Target, 8-oxo-dGTP diphosphatase from Actinomycetes: MPTREEPAGPGLVVAAAVFRAGRLLAAQRSYPPALRGQWELPGGKVEPGEEPVAGLARELREELGLAIRIGEEVRPPDAGEKPGWPILGGRRMRVWLAAPLSEATPGDDHLAVRWVGPGEWQELAWLAPNVPIVAAAFAQQPPGGG

Starting design, an 84-residue minibinder: MTEEEKKELEIVKKDIKLFKKVMDNYYKIIKESNDEELIEELKLALKYFRLYLEKAIKKSPNKEELIKLHEIKKYDKMWKEINE

The site on the target combines a helical surface (Trp121, Gln122, Ala128, Pro129, Val131, Pro132 and Ala135), a strand running from Trp85 to Leu88, and loop residues Pro76, Pro77, Asp78, Pro118 and Gly119. The binder meets this largely nonpolar surface with its first two helices. All structures and binding outcomes here are computed, and none is measured. Edited residues always belong to the binder, and the residues they contact belong to the target.

## Mutant 1: Leu18Ile

Leu18, in helix 1, packs against the target's Trp121, Gln122 and Val131. With Leu18Ile, predicted binding weakens sharply, and leucine stays. The mutant cannot be placed reliably on the target. Isoleucine is the same size but branches nearer the backbone, so shape probably matters here.

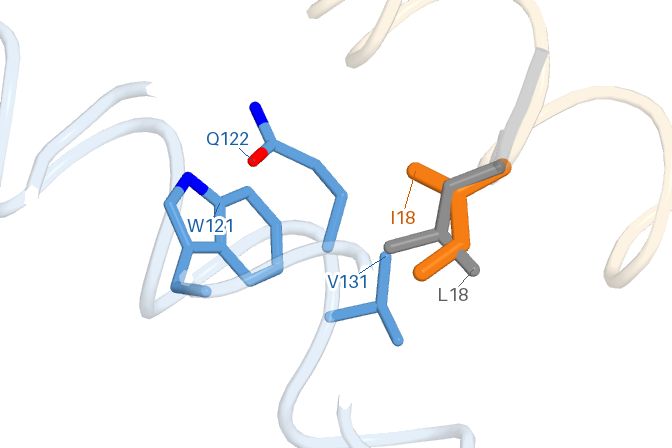
Leu18Ile beside the target's Trp121, Gln122 and Val131, with the old side chain gray, the new one orange and target residues blue. Throughout, dashed lines are the polar contacts of just the one model drawn; a bond that most other predictions lack is treated as absent in the text.

## Mutant 2: Glu41Ser

Glu41, in helix 2, rests on Leu88 and hydrogen-bonds to the backbone of Gly89 and Gly90. Grafting Glu41Ser onto the running best loosens its predicted grip, and the edit is dropped. Serine bonds to the Ile87 backbone instead and the binder's Glu37 reaches Gly90, but binder positions 41 and 42 both leave Leu88. Serine is probably too short to cover that leucine.

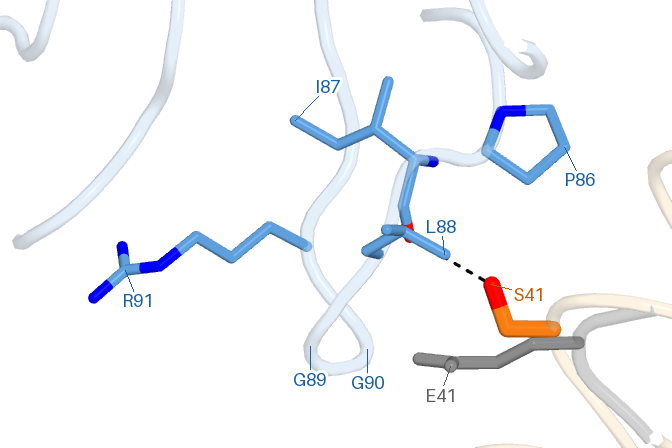
Glu41Ser and the target segment from Pro86 to Arg91.

## Mutant 3: Tyr26His and Ala45Ile

Tyr26, in helix 1, lies against Ala128, while Ala45, in helix 2, only grazes Pro86. The binder with Tyr26His and Ala45Ile is predicted to outbind the running best, and replaces it.

His26 makes little contact with Ala128, but Ile45 packs against Pro86, Ile87, Leu88 and Pro129. The binder's Tyr48 also reaches Pro132, while its Leu42 leaves Leu88. Isoleucine plausibly fills a nonpolar gap between the target's strand and helical surface, although neither edit is tested alone.

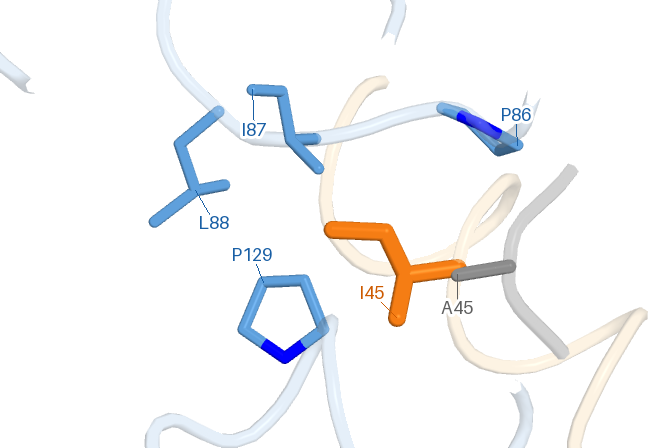
Ala45Ile among the target's Pro86, Ile87, Leu88 and Pro129.

## Mutant 4: Tyr52Asn

Tyr52, in helix 2, packs against Ala135. Put simply, Tyr52Asn is expected to make this binder stick much less tightly, and tyrosine is retained. Asn52 has no lasting contact with the target, suggesting that a short polar side chain cannot replace the ring's reach and nonpolar surface.

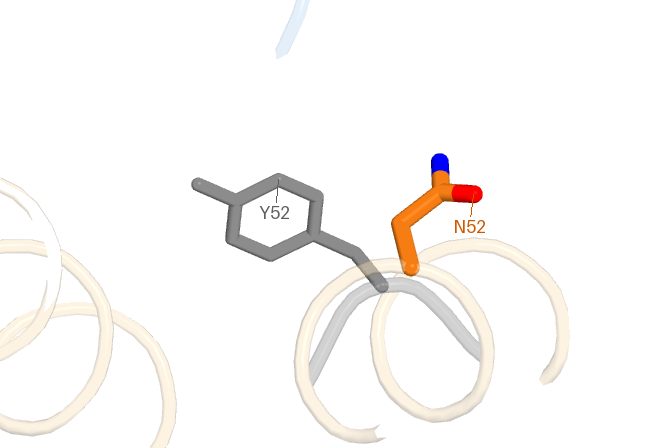
Tyr52Asn, with the old binder laid onto the new pose and no target residue close enough to draw.

## Mutant 5: Leu18Lys, Ile45Leu and Lys55Arg

Leu18 sits against Trp121, Gln122 and Val131, and Ile45 against Pro86, Ile87, Leu88 and Pro129. Lys55 has no steady partner. What this variant does to predicted binding is reduce it greatly, so all three edits are discarded.

Lys18 hydrogen-bonds to the backbone of Gln122 and Leu124 but gives up Trp121. Leu45 loses Ile87 and Leu88, the binder's Tyr48 loses Pro132, and Arg55 stays unengaged. The new bonds apparently fail to offset the lost packing, though the edits' effects cannot be separated.

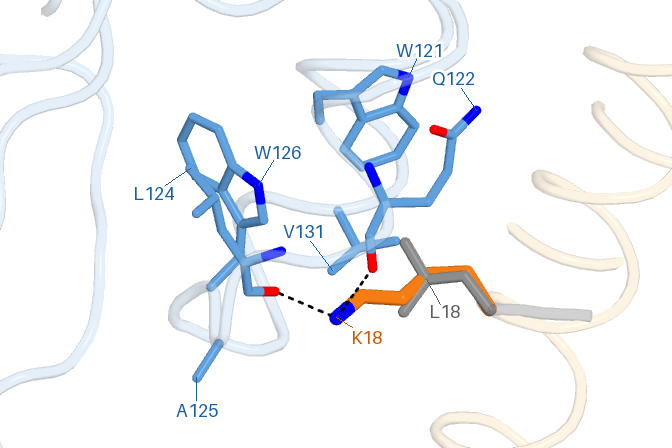
Leu18Lys near the target's Trp121, Gln122, Leu124 and Val131.

## Mutant 6: Glu41Ser, Glu54Lys and Tyr75Phe

Glu41 contacts Leu88, Gly89 and Gly90, while Glu54 (helix 2) and Tyr75 (helix 4) make no regular target contact. With these edits, modelled binding weakens substantially, and none is kept.

Ser41 only brushes those partners, and Lys54 and Phe75 find none. The binder's Tyr52 gains a hydrogen bond to the Ala135 backbone, but its Tyr48 leaves Pro132. Serine probably contributes, as in mutant 2, but need not explain the whole loss.

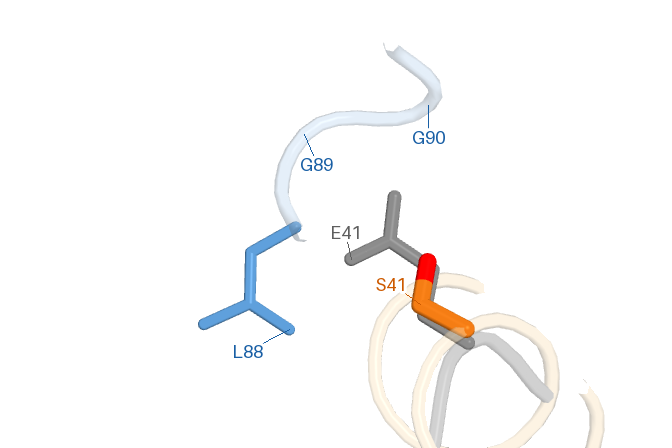
Glu41Ser beside the target's Leu88, Gly89 and Gly90.

## Mutant 7: Glu41Ser and Ile45His

Glu41 and Ile45 lie one helical turn apart, and both touch Leu88. Grafting Glu41Ser and Ile45His onto the running best greatly loosens its computed grip, and the pair is set aside.

Ser41 scarcely meets the target, and the binder's Tyr48 again loses Pro132. His45 keeps isoleucine's partners and adds a hydrogen bond to the Pro86 backbone. Its polar ring may suit these nonpolar neighbours poorly, but the accompanying serine leaves that uncertain.

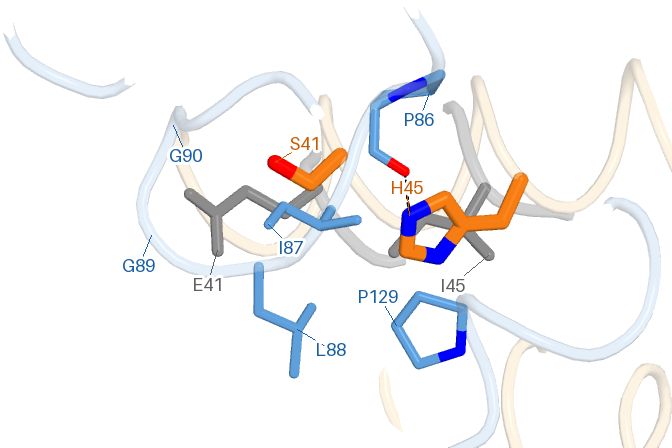
Ile45His and Glu41Ser near the target's Pro86 to Gly90 and Pro129.

## Mutant 8: Leu38Ile

Leu38, in helix 2, has no steady target contact. The binder with Leu38Ile roughly matches the running best in predicted binding, and is not adopted. Ile38 is equally uninvolved, which probably explains why the swap is tolerated here, unlike at position 18.

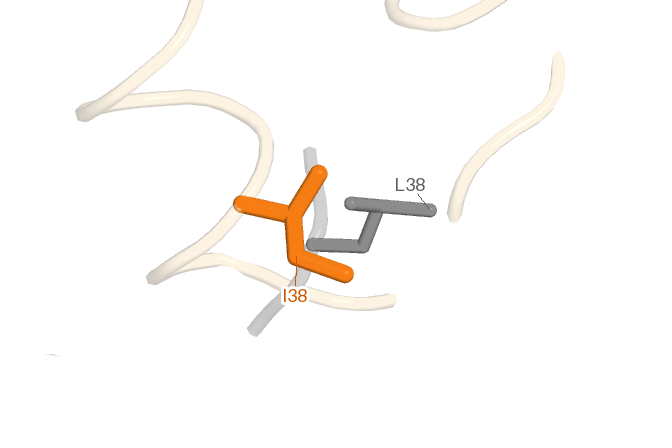
Leu38Ile, with no target residue near enough to show.

## Mutant 9: Leu18Phe

Leu18 still packs against Trp121, Gln122 and Val131. Put simply, Leu18Phe makes the modelled binder stick far less tightly, so leucine remains. Phenylalanine touches the same residues, while the binder's Lys14 stops packing on Gln122. The contacts explain little of so large a drop, but the bulkier ring may crowd a space that suits leucine.

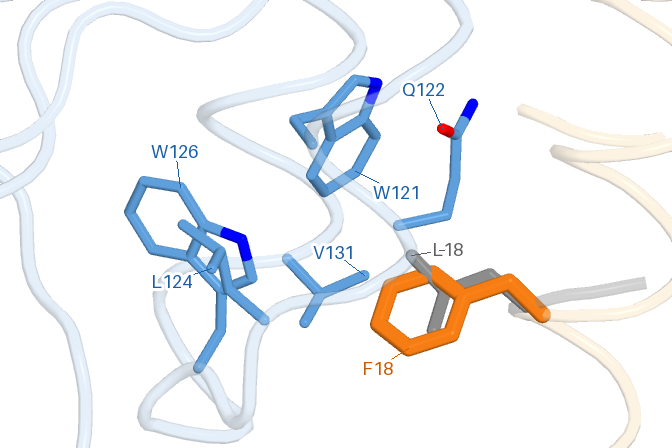
Leu18Phe beside the target's Trp121, Gln122, Trp126 and Val131.

## Mutant 10: Ile29Lys, Leu51Tyr and Asp76Glu

Leu51, in helix 2, packs on Pro77, while the binder's Ile29 (helix 1) and Asp76 (helix 4) have no steady partners. Relative to the running best, this variant improves predicted binding, and all three edits carry forward.

Tyr51 spans Pro77 and Asp78, whereas Lys29 and Glu76 remain unengaged. Elsewhere on the binder, Asp15 gains a hydrogen bond to Trp121, Glu41 trades its bonds to Gly89 and Gly90 for packing on Pro129, and Ile45 exchanges Pro86 for Ala128. Broader loop coverage and this resettling may both help, but no single edit can be credited.

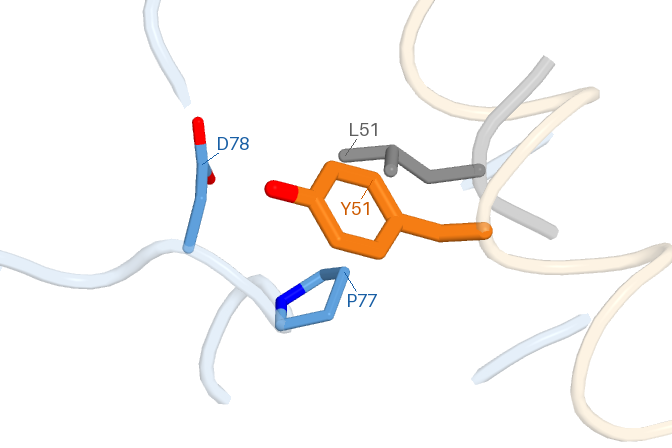
Leu51Tyr at the target's Pro77 and Asp78.

## Mutant 11: Glu40Ala and Glu41Lys

Both helix 2 glutamates now pack on Leu88, and Glu41 also touches Pro129. With Glu40Ala and Glu41Lys, predicted binding weakens severely, and both glutamates stay. No dependable pose emerges. Reduced cover over Leu88 or the shift toward positive charge could be responsible.

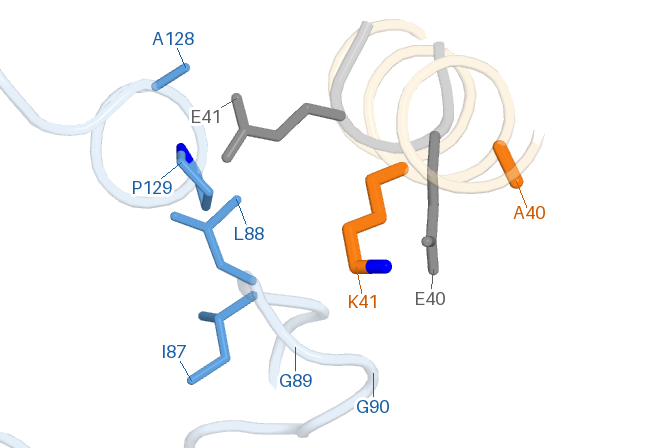
Glu41Lys and Glu40Ala near the target's Ile87 to Gly90, Ala128 and Pro129.

## Mutant 12: Phe19Tyr

Phe19, in helix 1, lies against Val131, Pro132 and Ala135. Grafting Phe19Tyr onto the running best loosens its expected grip, and the edit is dropped.

Tyr19 touches Trp121 in place of Pro132. The contacts that the binder's Asp15, Glu41 and Ile45 gained in mutant 10 disappear, while Glu41 returns to Gly89 and Gly90 and Leu42 to Leu88. The added hydroxyl likely fits this nonpolar patch poorly and shifts the binder.

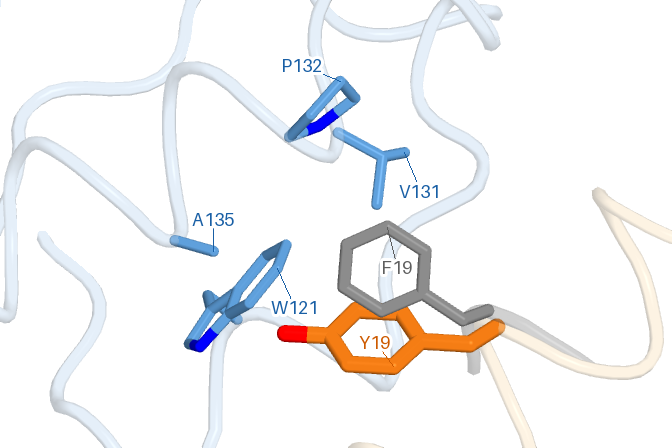
Phe19Tyr among the target's Trp121, Val131, Pro132 and Ala135.

## Mutant 13: Ile11Leu and Phe19Ile

Ile11, in helix 1, packs on Pro118, and Phe19 covers Val131, Pro132 and Ala135. The binder with Ile11Leu and Phe19Ile is predicted to underperform the running best by a wide margin, and is discarded.

Leu11 keeps Pro118, but Ile19 loses Pro132 and only skims Val131 and Ala135. The binder's Asp15 and Leu44 gain packing on Trp121 and Ile87 respectively, while its Lys14 packing on Gly119 lapses. Losing the ring is the likelier cause, although that edit is not isolated.

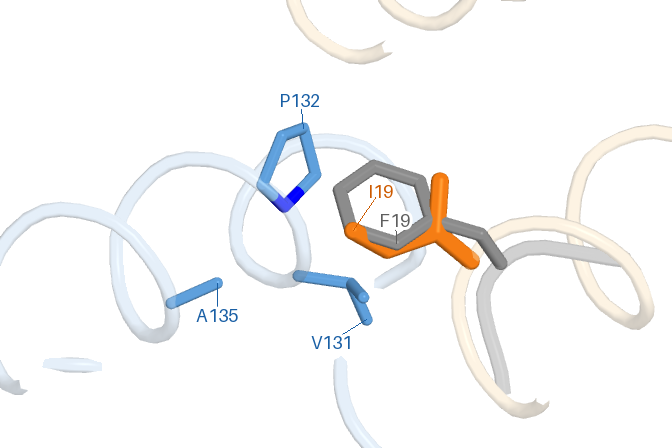
Phe19Ile facing the target's Val131, Pro132 and Ala135.

## Mutant 14: Leu44Phe

Leu44, in helix 2, rests on Pro86. Put simply, Leu44Phe leaves the binder predicted to stick about as before, and leucine is kept. Phe44 additionally reaches Pro76 and Trp85, and the binder's Glu37, Glu41 and Ile45 pick up contacts. However, its Tyr48 loses Pro76 and its Tyr51 loses Asp78, so gains and losses may cancel.

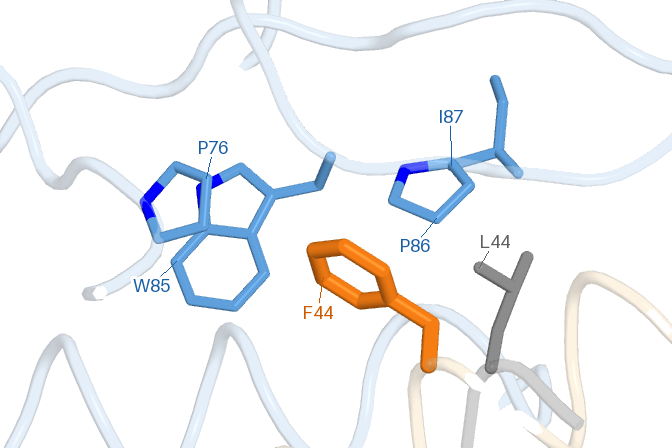
Leu44Phe beside the target's Pro76, Trp85, Pro86 and Ile87.

## Mutant 15: His70Gly

His70, in helix 3, makes no sustained target contact. What the His70Gly variant does to computed binding is improve it, and it becomes the running best. Gly70 is also unengaged, so contacts do not explain the gain. An indirect effect on the binder's fold is possible.

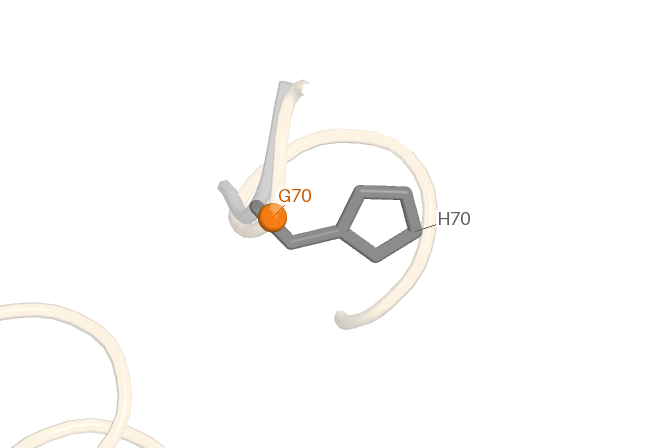
His70Gly, with no target residue within drawing range.

## Mutant 16: Lys14Met

Lys14, in helix 1, packs on Gly119 and Gln122 and hydrogen-bonds to the Gly119 backbone. With Lys14Met, predicted binding holds roughly steady, and lysine stays. Methionine preserves the packing without the bond, suggesting that a long side chain matters more here than charge.

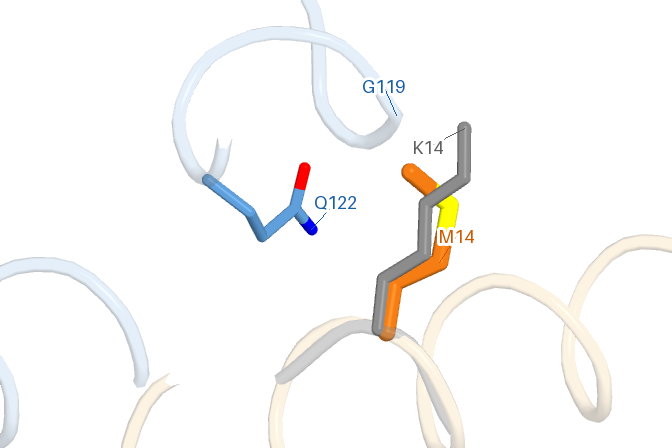
Lys14Met beside the target's Gly119 and Gln122.

## Mutant 17: Leu18Glu and Glu41Gln

Leu18 contacts Trp121, Gln122 and Val131, and Glu41 contacts Leu88 and Pro129. Grafting Leu18Glu and Glu41Gln onto the running best drastically loosens its predicted grip, and neither is retained. The binder finds no reliable placement. A charge against Trp121 and Val131 is a plausible cause, but glutamine's share is unknown.

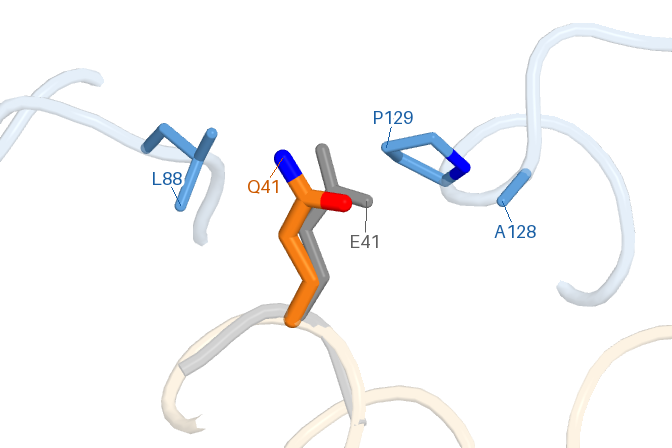
Glu41Gln near the target's Leu88, Ala128 and Pro129, with the variant laid onto the earlier design's pose.

## Mutant 18: Tyr51Phe

Tyr51 packs against Pro77 and Asp78. The binder with Tyr51Phe is expected to roughly match the running best, which keeps its tyrosine. Phenylalanine holds the same partners, implying that the hydroxyl contributes little.

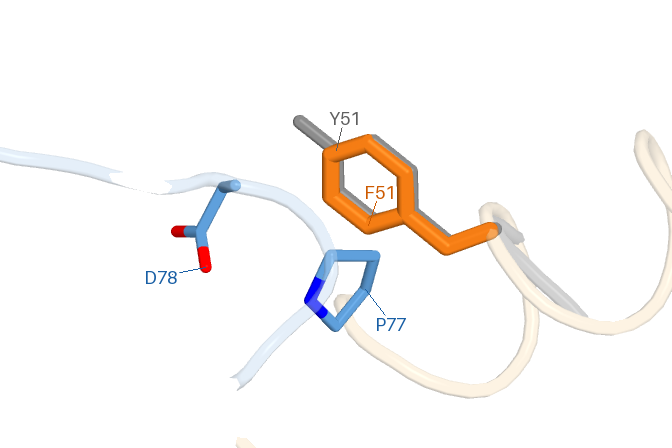
Tyr51Phe at the target's Pro77 and Asp78.

## The overall best and what the target wants

The overall best is mutant 15, which carries Tyr26His, Ile29Lys, Ala45Ile, Leu51Tyr, His70Gly and Asp76Glu. Its interface is modelled with confidence, and its predicted binding is far better than that of the starting design.

Final sequence: MTEEEKKELEIVKKDIKLFKKVMDNHYKKIKESNDEELIEELKLILKYFRYYLEKAIKKSPNKEELIKLGEIKKYEKMWKEINE

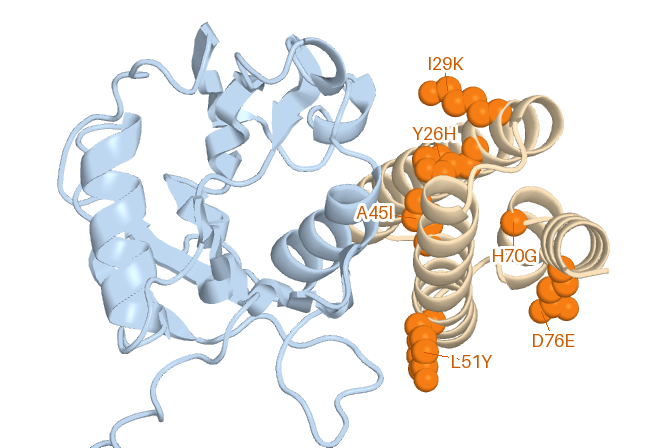
The final complex, with the target pale blue, the binder pale orange and side chains that differ from the start as orange spheres.

On binder helix 1, the predictions favor closely fitted nonpolar side chains: Leu18 against the target's Trp121 and Val131, and Phe19 across Val131, Pro132 and Ala135. Beside them, the binder's Asp15 hydrogen-bonds to Trp121 and Gln122, and position 14 accepts lysine or methionine.

On helix 2, they favor Glu41 over the target's Leu88 and Pro129, and Tyr52 on Ala135. The best design also has Ile45 near Ala128 and a ring at position 51 over Pro77 and Asp78, though both arrive with other edits. The binder's Tyr48, which reaches from the Pro76 loop to Pro132, and Lys47, which forms a salt bridge with Asp78, are never varied. Position 44 takes leucine or phenylalanine.

The predictions argue against reshaping or enlarging Leu18, adding a hydroxyl to Phe19, and shortening Glu41 or Tyr52. With less certainty, they disfavor charge at position 18, isoleucine at 19, and leucine or histidine at 45. Overall, they favor preserving well-fitted packing over trading it for new hydrogen bonds.